Stepwise editing of a nanobody against a Lishizhenia phosphohistidine phosphatase

The target was phosphohistidine phosphatase from Lishizhenia, possibly a single domain of it: MKLFLLRHAKTQKPGKNQDDFDRDLMEKGIKQCALLSDYFSSKNYNIPTVHCSTAQRTQHTYARIKNSLSSHQLHLHNELYLPSRTEMLKFVWEQKGGDDMMIIGHNNGISDLAMYFLDEPLMLSTGGLVVLEFPFESWAECSKATALCFDLYLPQVV

The starting binder was a nanobody, numbered sequentially along its chain: QVQLQESGGGLVQAGGSLTLSCAVSGLTDSIKLMGWFRQAPGKEREFVAAIRRKTGSAYYTDSVKGRFTISRDNAKNTVFLQMNSLKPEDTAVYYCAARVLRGITVYYAAESYDYWGQGTQVTVSS

All structures and outcomes below were computed, and none has been tested experimentally.

Bearing R99T+Y107F in CDR3, the first candidate was predicted to bind far less strongly than the starting design, which remained the running best. Binder R99 had formed a salt bridge with target E120. Binder Y107 had hydrogen-bonded to target E133, lain against E133, L148, C149 and F150, and paired its backbone with that of C149. The candidate could not be placed reliably on the target. Removing either the positive charge or the hydroxyl may have been responsible.

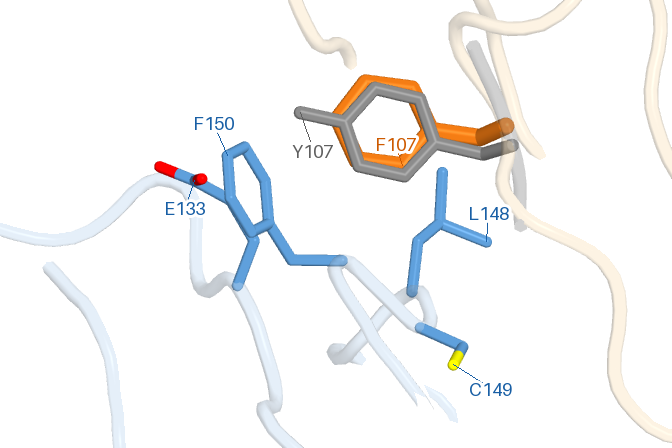
Y107F beside target E133, L148, C149 and F150, with the old side chain gray, the new one orange and target residues blue. In every panel, a dashed line is a polar contact in that particular model; the text counts only contacts that most of the models share.

For K32R in CDR1, predicted binding improved relative to the running best, and the edit was carried forward. The lysine had formed a salt bridge with target E120. Arginine kept it and added both a salt bridge with target D119 and a hydrogen bond to that residue's backbone. Its longer reach and broad guanidinium group probably suited this acidic loop.

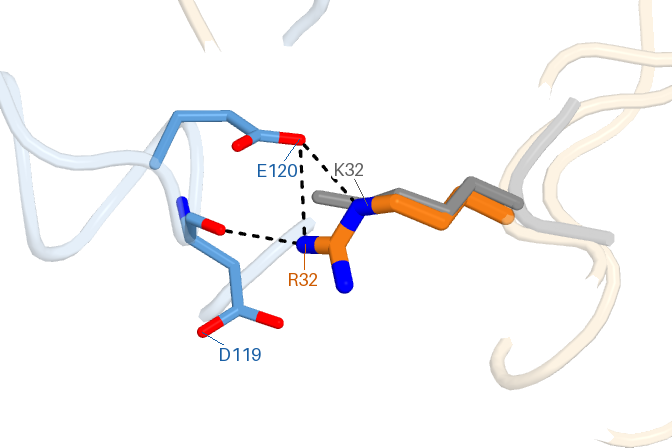
K32R with target D119 and E120.

V106Y in CDR3, compared with the running best, was predicted to reduce affinity and was dropped. Valine had rested on target F150. Tyrosine spread onto target C149 and D151 as well and hydrogen-bonded to the L152 backbone. However, binder Y107 lost its packing on target E133 and its backbone bond with C149, suggesting that the ring gained contact by displacing its neighbor.

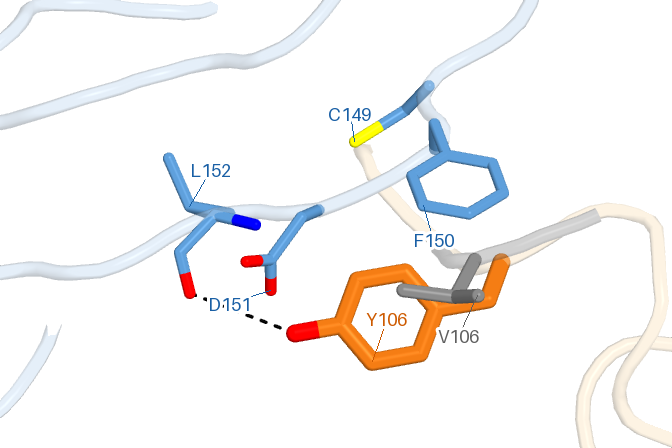
V106Y with target C149, F150, D151 and L152.

With I104L in CDR3, the binder was expected to bind less strongly, so isoleucine stayed. It had nestled among target L118, E120, L122, C149 and L152. Leucine retained the nonpolar partners but left E120, while binder Y107 stopped packing on target E133. New contacts between binder T55 and target A145 did not compensate. This largely hydrophobic site may prefer a side chain that branches close to the backbone.

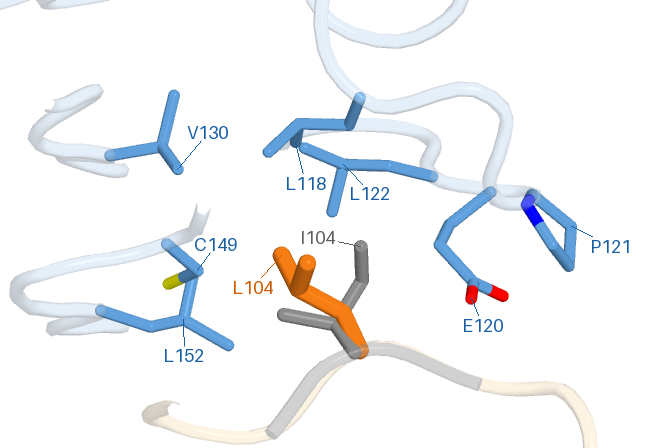
I104L among target L118, E120, P121, L122, V130, C149 and L152.

The prediction for Y108E in CDR3 was weaker binding than the running best, and the edit was discarded. Tyrosine had lain against target F150 and hydrogen-bonded to its backbone, whereas glutamate kept only the packing. A negative charge was plausibly unwelcome on a strand surface that already carried target E133 and D151.

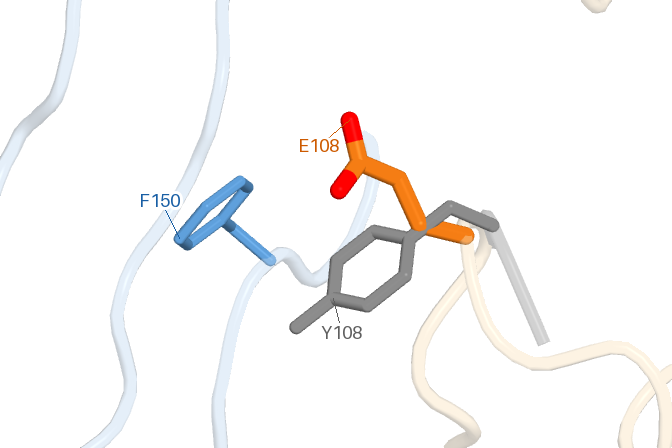
Y108E with target F150.

R52Y in CDR2 was predicted to roughly preserve affinity and was not adopted. Arginine had hydrogen-bonded to the backbone of target L118, A145 and A147 and leaned on A145 and L148. Tyrosine kept the bond to A145 and sat against T146 and L148. Binder K54, T55 and S57 gained packing nearby while binder L33 and Y59 lost some, so gains and losses may have cancelled.

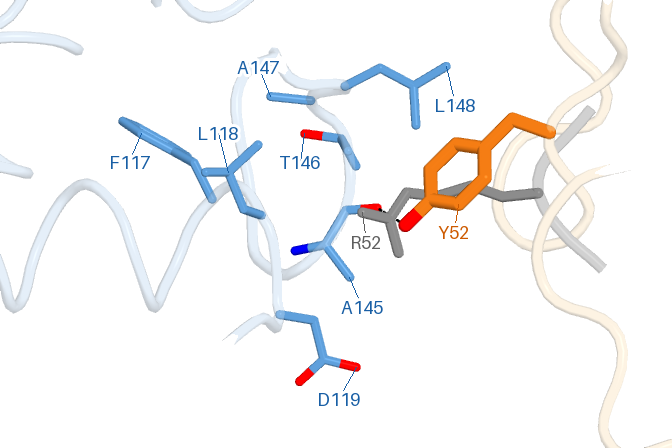
R52Y with target F117, L118, D119 and A145 through L148.

Carrying V106F, the binder was predicted to bind less strongly, and the running best stood. Phenylalanine extended from valine's partner, target F150, to cover C149 through L152. As with tyrosine here, binder Y107 lost its packing on target E133 and its backbone bond with C149. The repetition pointed to the bulky ring, rather than the hydroxyl, as the problem.

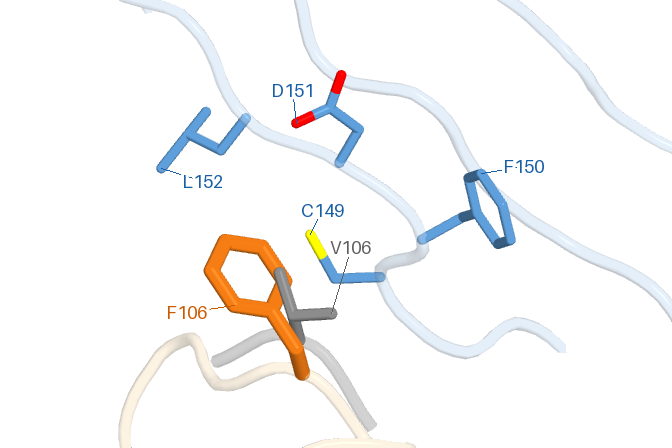
V106F with target C149, F150, D151 and L152.

For R52L+Y107Q, spanning CDR2 and CDR3, computed binding was greatly weakened, and neither edit was kept. Leucine could not make arginine's hydrogen bonds to the target backbone and touched only L148. Glutamine still met target L148 and bonded to the C149 backbone, but gave up E133 and F150. Binder V106 also left target F150, and binder Y108 lost its hydrogen bond there. The cost could not be divided between the edits.

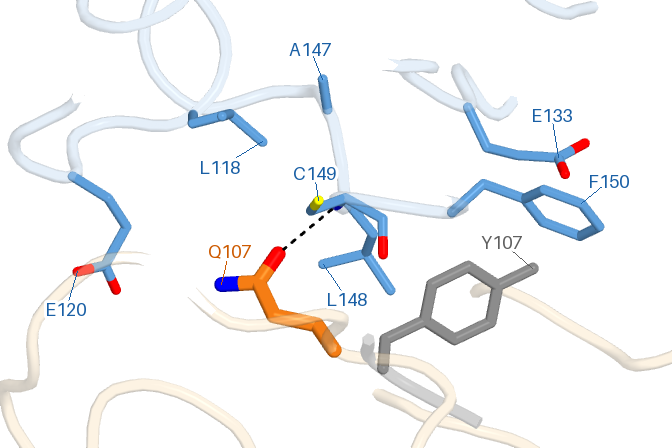
Y107Q with target L118, E120, E133 and A147 through F150.

Y107R alone was predicted to reduce affinity sharply and was rejected. Arginine preserved the backbone pairing with target C149 and the packing on F150, but lost tyrosine's contacts with L148 and E133, forming no salt bridge despite its charge. Binder V106 and Y108 again loosened their hold on target F150. The tyrosine thus appeared to support its neighbors as well as its own contacts.

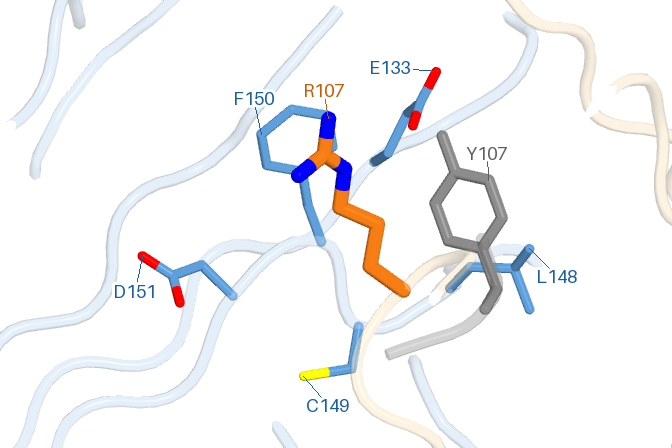
Y107R with target E133 and L148 through D151.

Bearing S57L in CDR2, the binder was predicted to bind more strongly and became the running best. Serine had only grazed target P135 and T146. Leucine settled against both and reached F136, although binder Y59 lost contact with target F134. The larger nonpolar side chain probably covered loop surface that serine had left exposed.

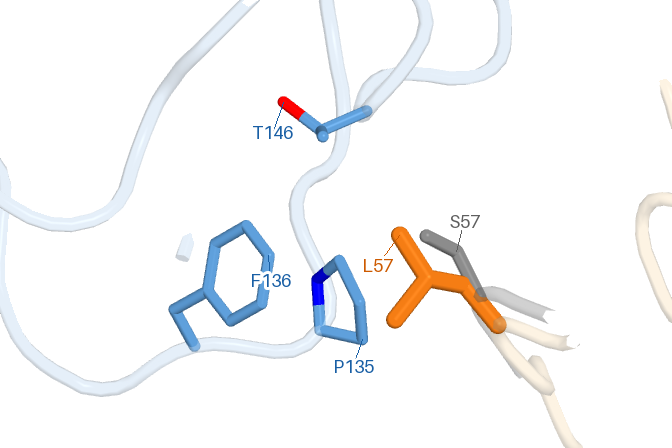
S57L with target P135, F136 and T146.

For I104V+V106P in CDR3, predicted binding improved, and both edits were carried forward. Valine at 104 kept isoleucine's contacts with target L118, L122, C149 and L152 but not E120, and proline at 106 rested on target F150 as valine had. Binder L57 and Y107 lost packing on target P135 and C149, respectively. The contacts did not explain the gain. Proline may have stiffened the loop, but neither edit was tested alone.

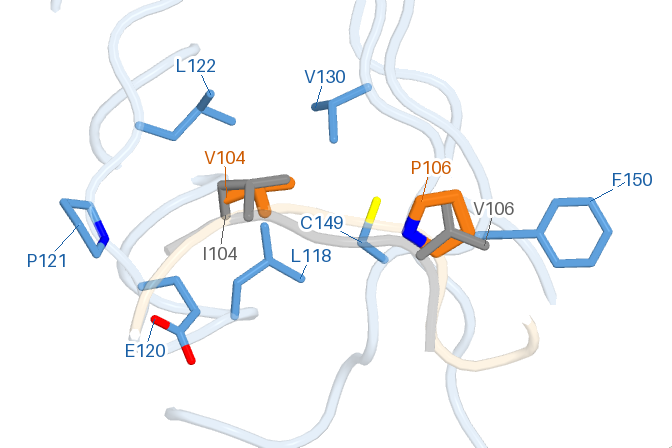
I104V+V106P with target L118, E120, P121, L122, V130, C149 and F150.

T105I in CDR3, compared with the running best, was predicted to leave affinity about the same, so threonine was retained. Both side chains merely brushed target C149. Despite small packing gains by binder L57 and P106, added hydrophobicity seemed to offer little at so peripheral a position.

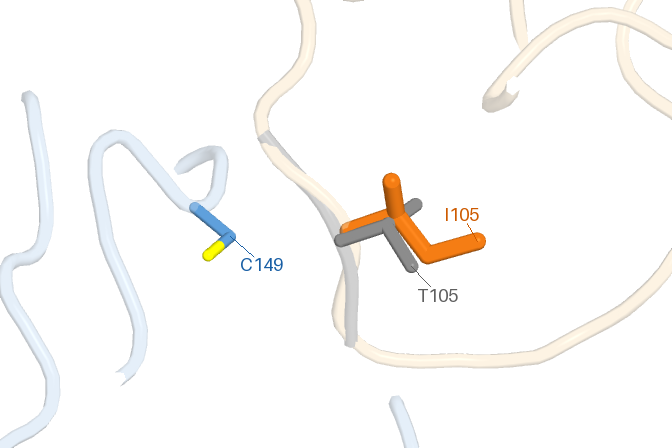
T105I with target C149.

With Y107W+Y108F, the binder was expected to bind far less strongly, and the pair was dropped. Tryptophan reproduced tyrosine's contacts, including the hydrogen bond to target E133, and added packing on C149. Phenylalanine stayed against target F150 but, lacking a hydroxyl, lost the bond to its backbone. These modest changes did not account for so large a decline, nor show which edit caused it.

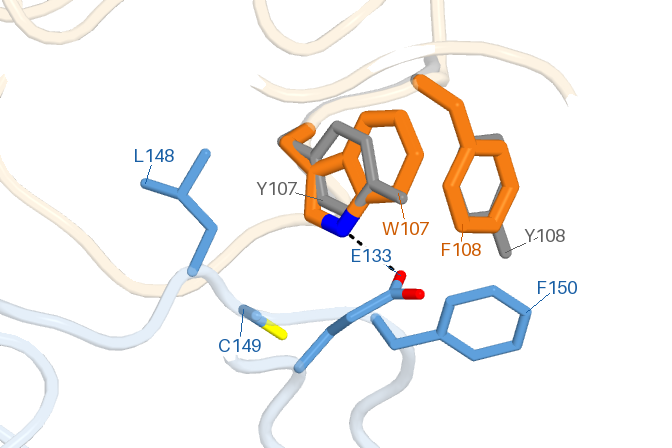
Y107W+Y108F with target E133, L148, C149 and F150.

The prediction for R52K was essentially unchanged binding, and arginine stayed. Lysine made the same bonds to the backbone of target L118, A145 and A147 and the same packing on A145 and L148, suggesting that either long basic side chain could serve. Binder K54 gained a salt bridge with target D119 but also approached the like-charged K144.

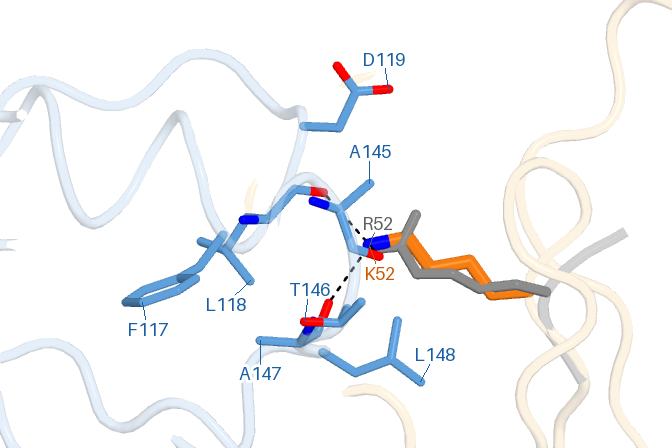
R52K with target F117, L118, D119 and A145 through L148.

Y108R was predicted to enhance affinity and was adopted. Arginine stayed against target F150 and exchanged tyrosine's hydrogen bond to that backbone for a salt bridge with target E133. Binder V104 and P106 lost packing on target L152 and F150, respectively. Since glutamate here had weakened predicted binding, charge complementarity was the likely benefit.

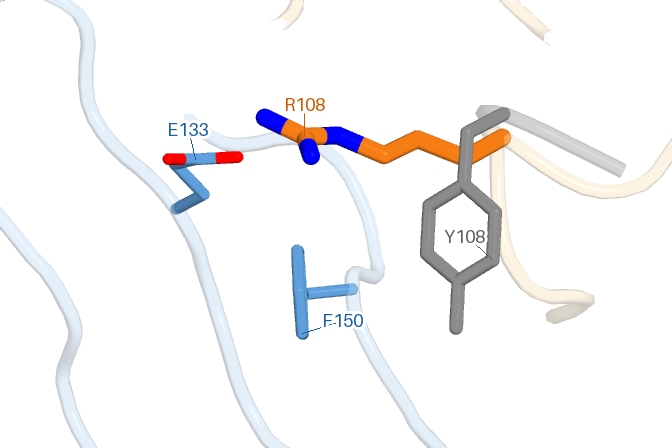
Y108R with target E133 and F150.

The best design overall carried K32R+S57L+I104V+V106P+Y108R, had a confidently modelled interface and was predicted to bind far more strongly than the starting design: QVQLQESGGGLVQAGGSLTLSCAVSGLTDSIRLMGWFRQAPGKEREFVAAIRRKTGLAYYTDSVKGRFTISRDNAKNTVFLQMNSLKPEDTAVYYCAARVLRGVTPYRAAESYDYWGQGTQVTVSS

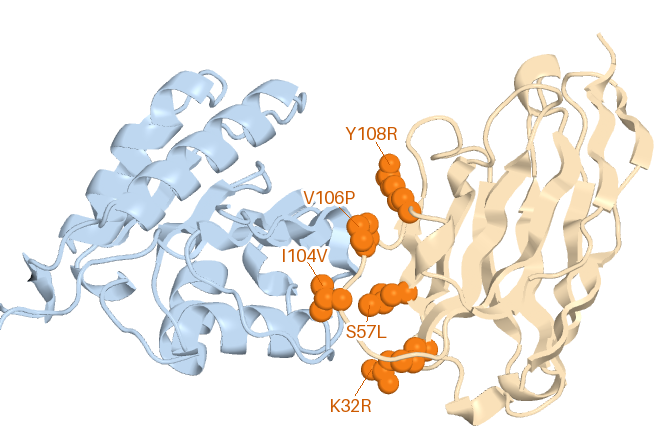
The final complex, with the target pale blue, the binder pale orange and side chains that differ from the start as orange spheres.

The predictions favored a binder that covered the target's L148 to F150 strand and set positive charges against the acidic residues on either side. Binder R32, accompanied by R102, engaged target D119 and E120, while binder R108 paired with target E133. Tyrosine was favored at binder 107, bonding to target E133 and C149, and every candidate that replaced it fared far worse, although only Y107R tested the position alone. Nonpolar packing was best supplied by leucine at binder 57, against target F136 and T146, and by a beta-branched residue at 104, among target L118, L122 and C149, together with a compact residue at 106. Binder 52 accepted arginine, lysine or tyrosine, all able to hydrogen-bond to the target backbone. The predictions argued against aromatic rings at binder 106, leucine at 104, a negative charge at 108, and extra contacts gained at the expense of Y107.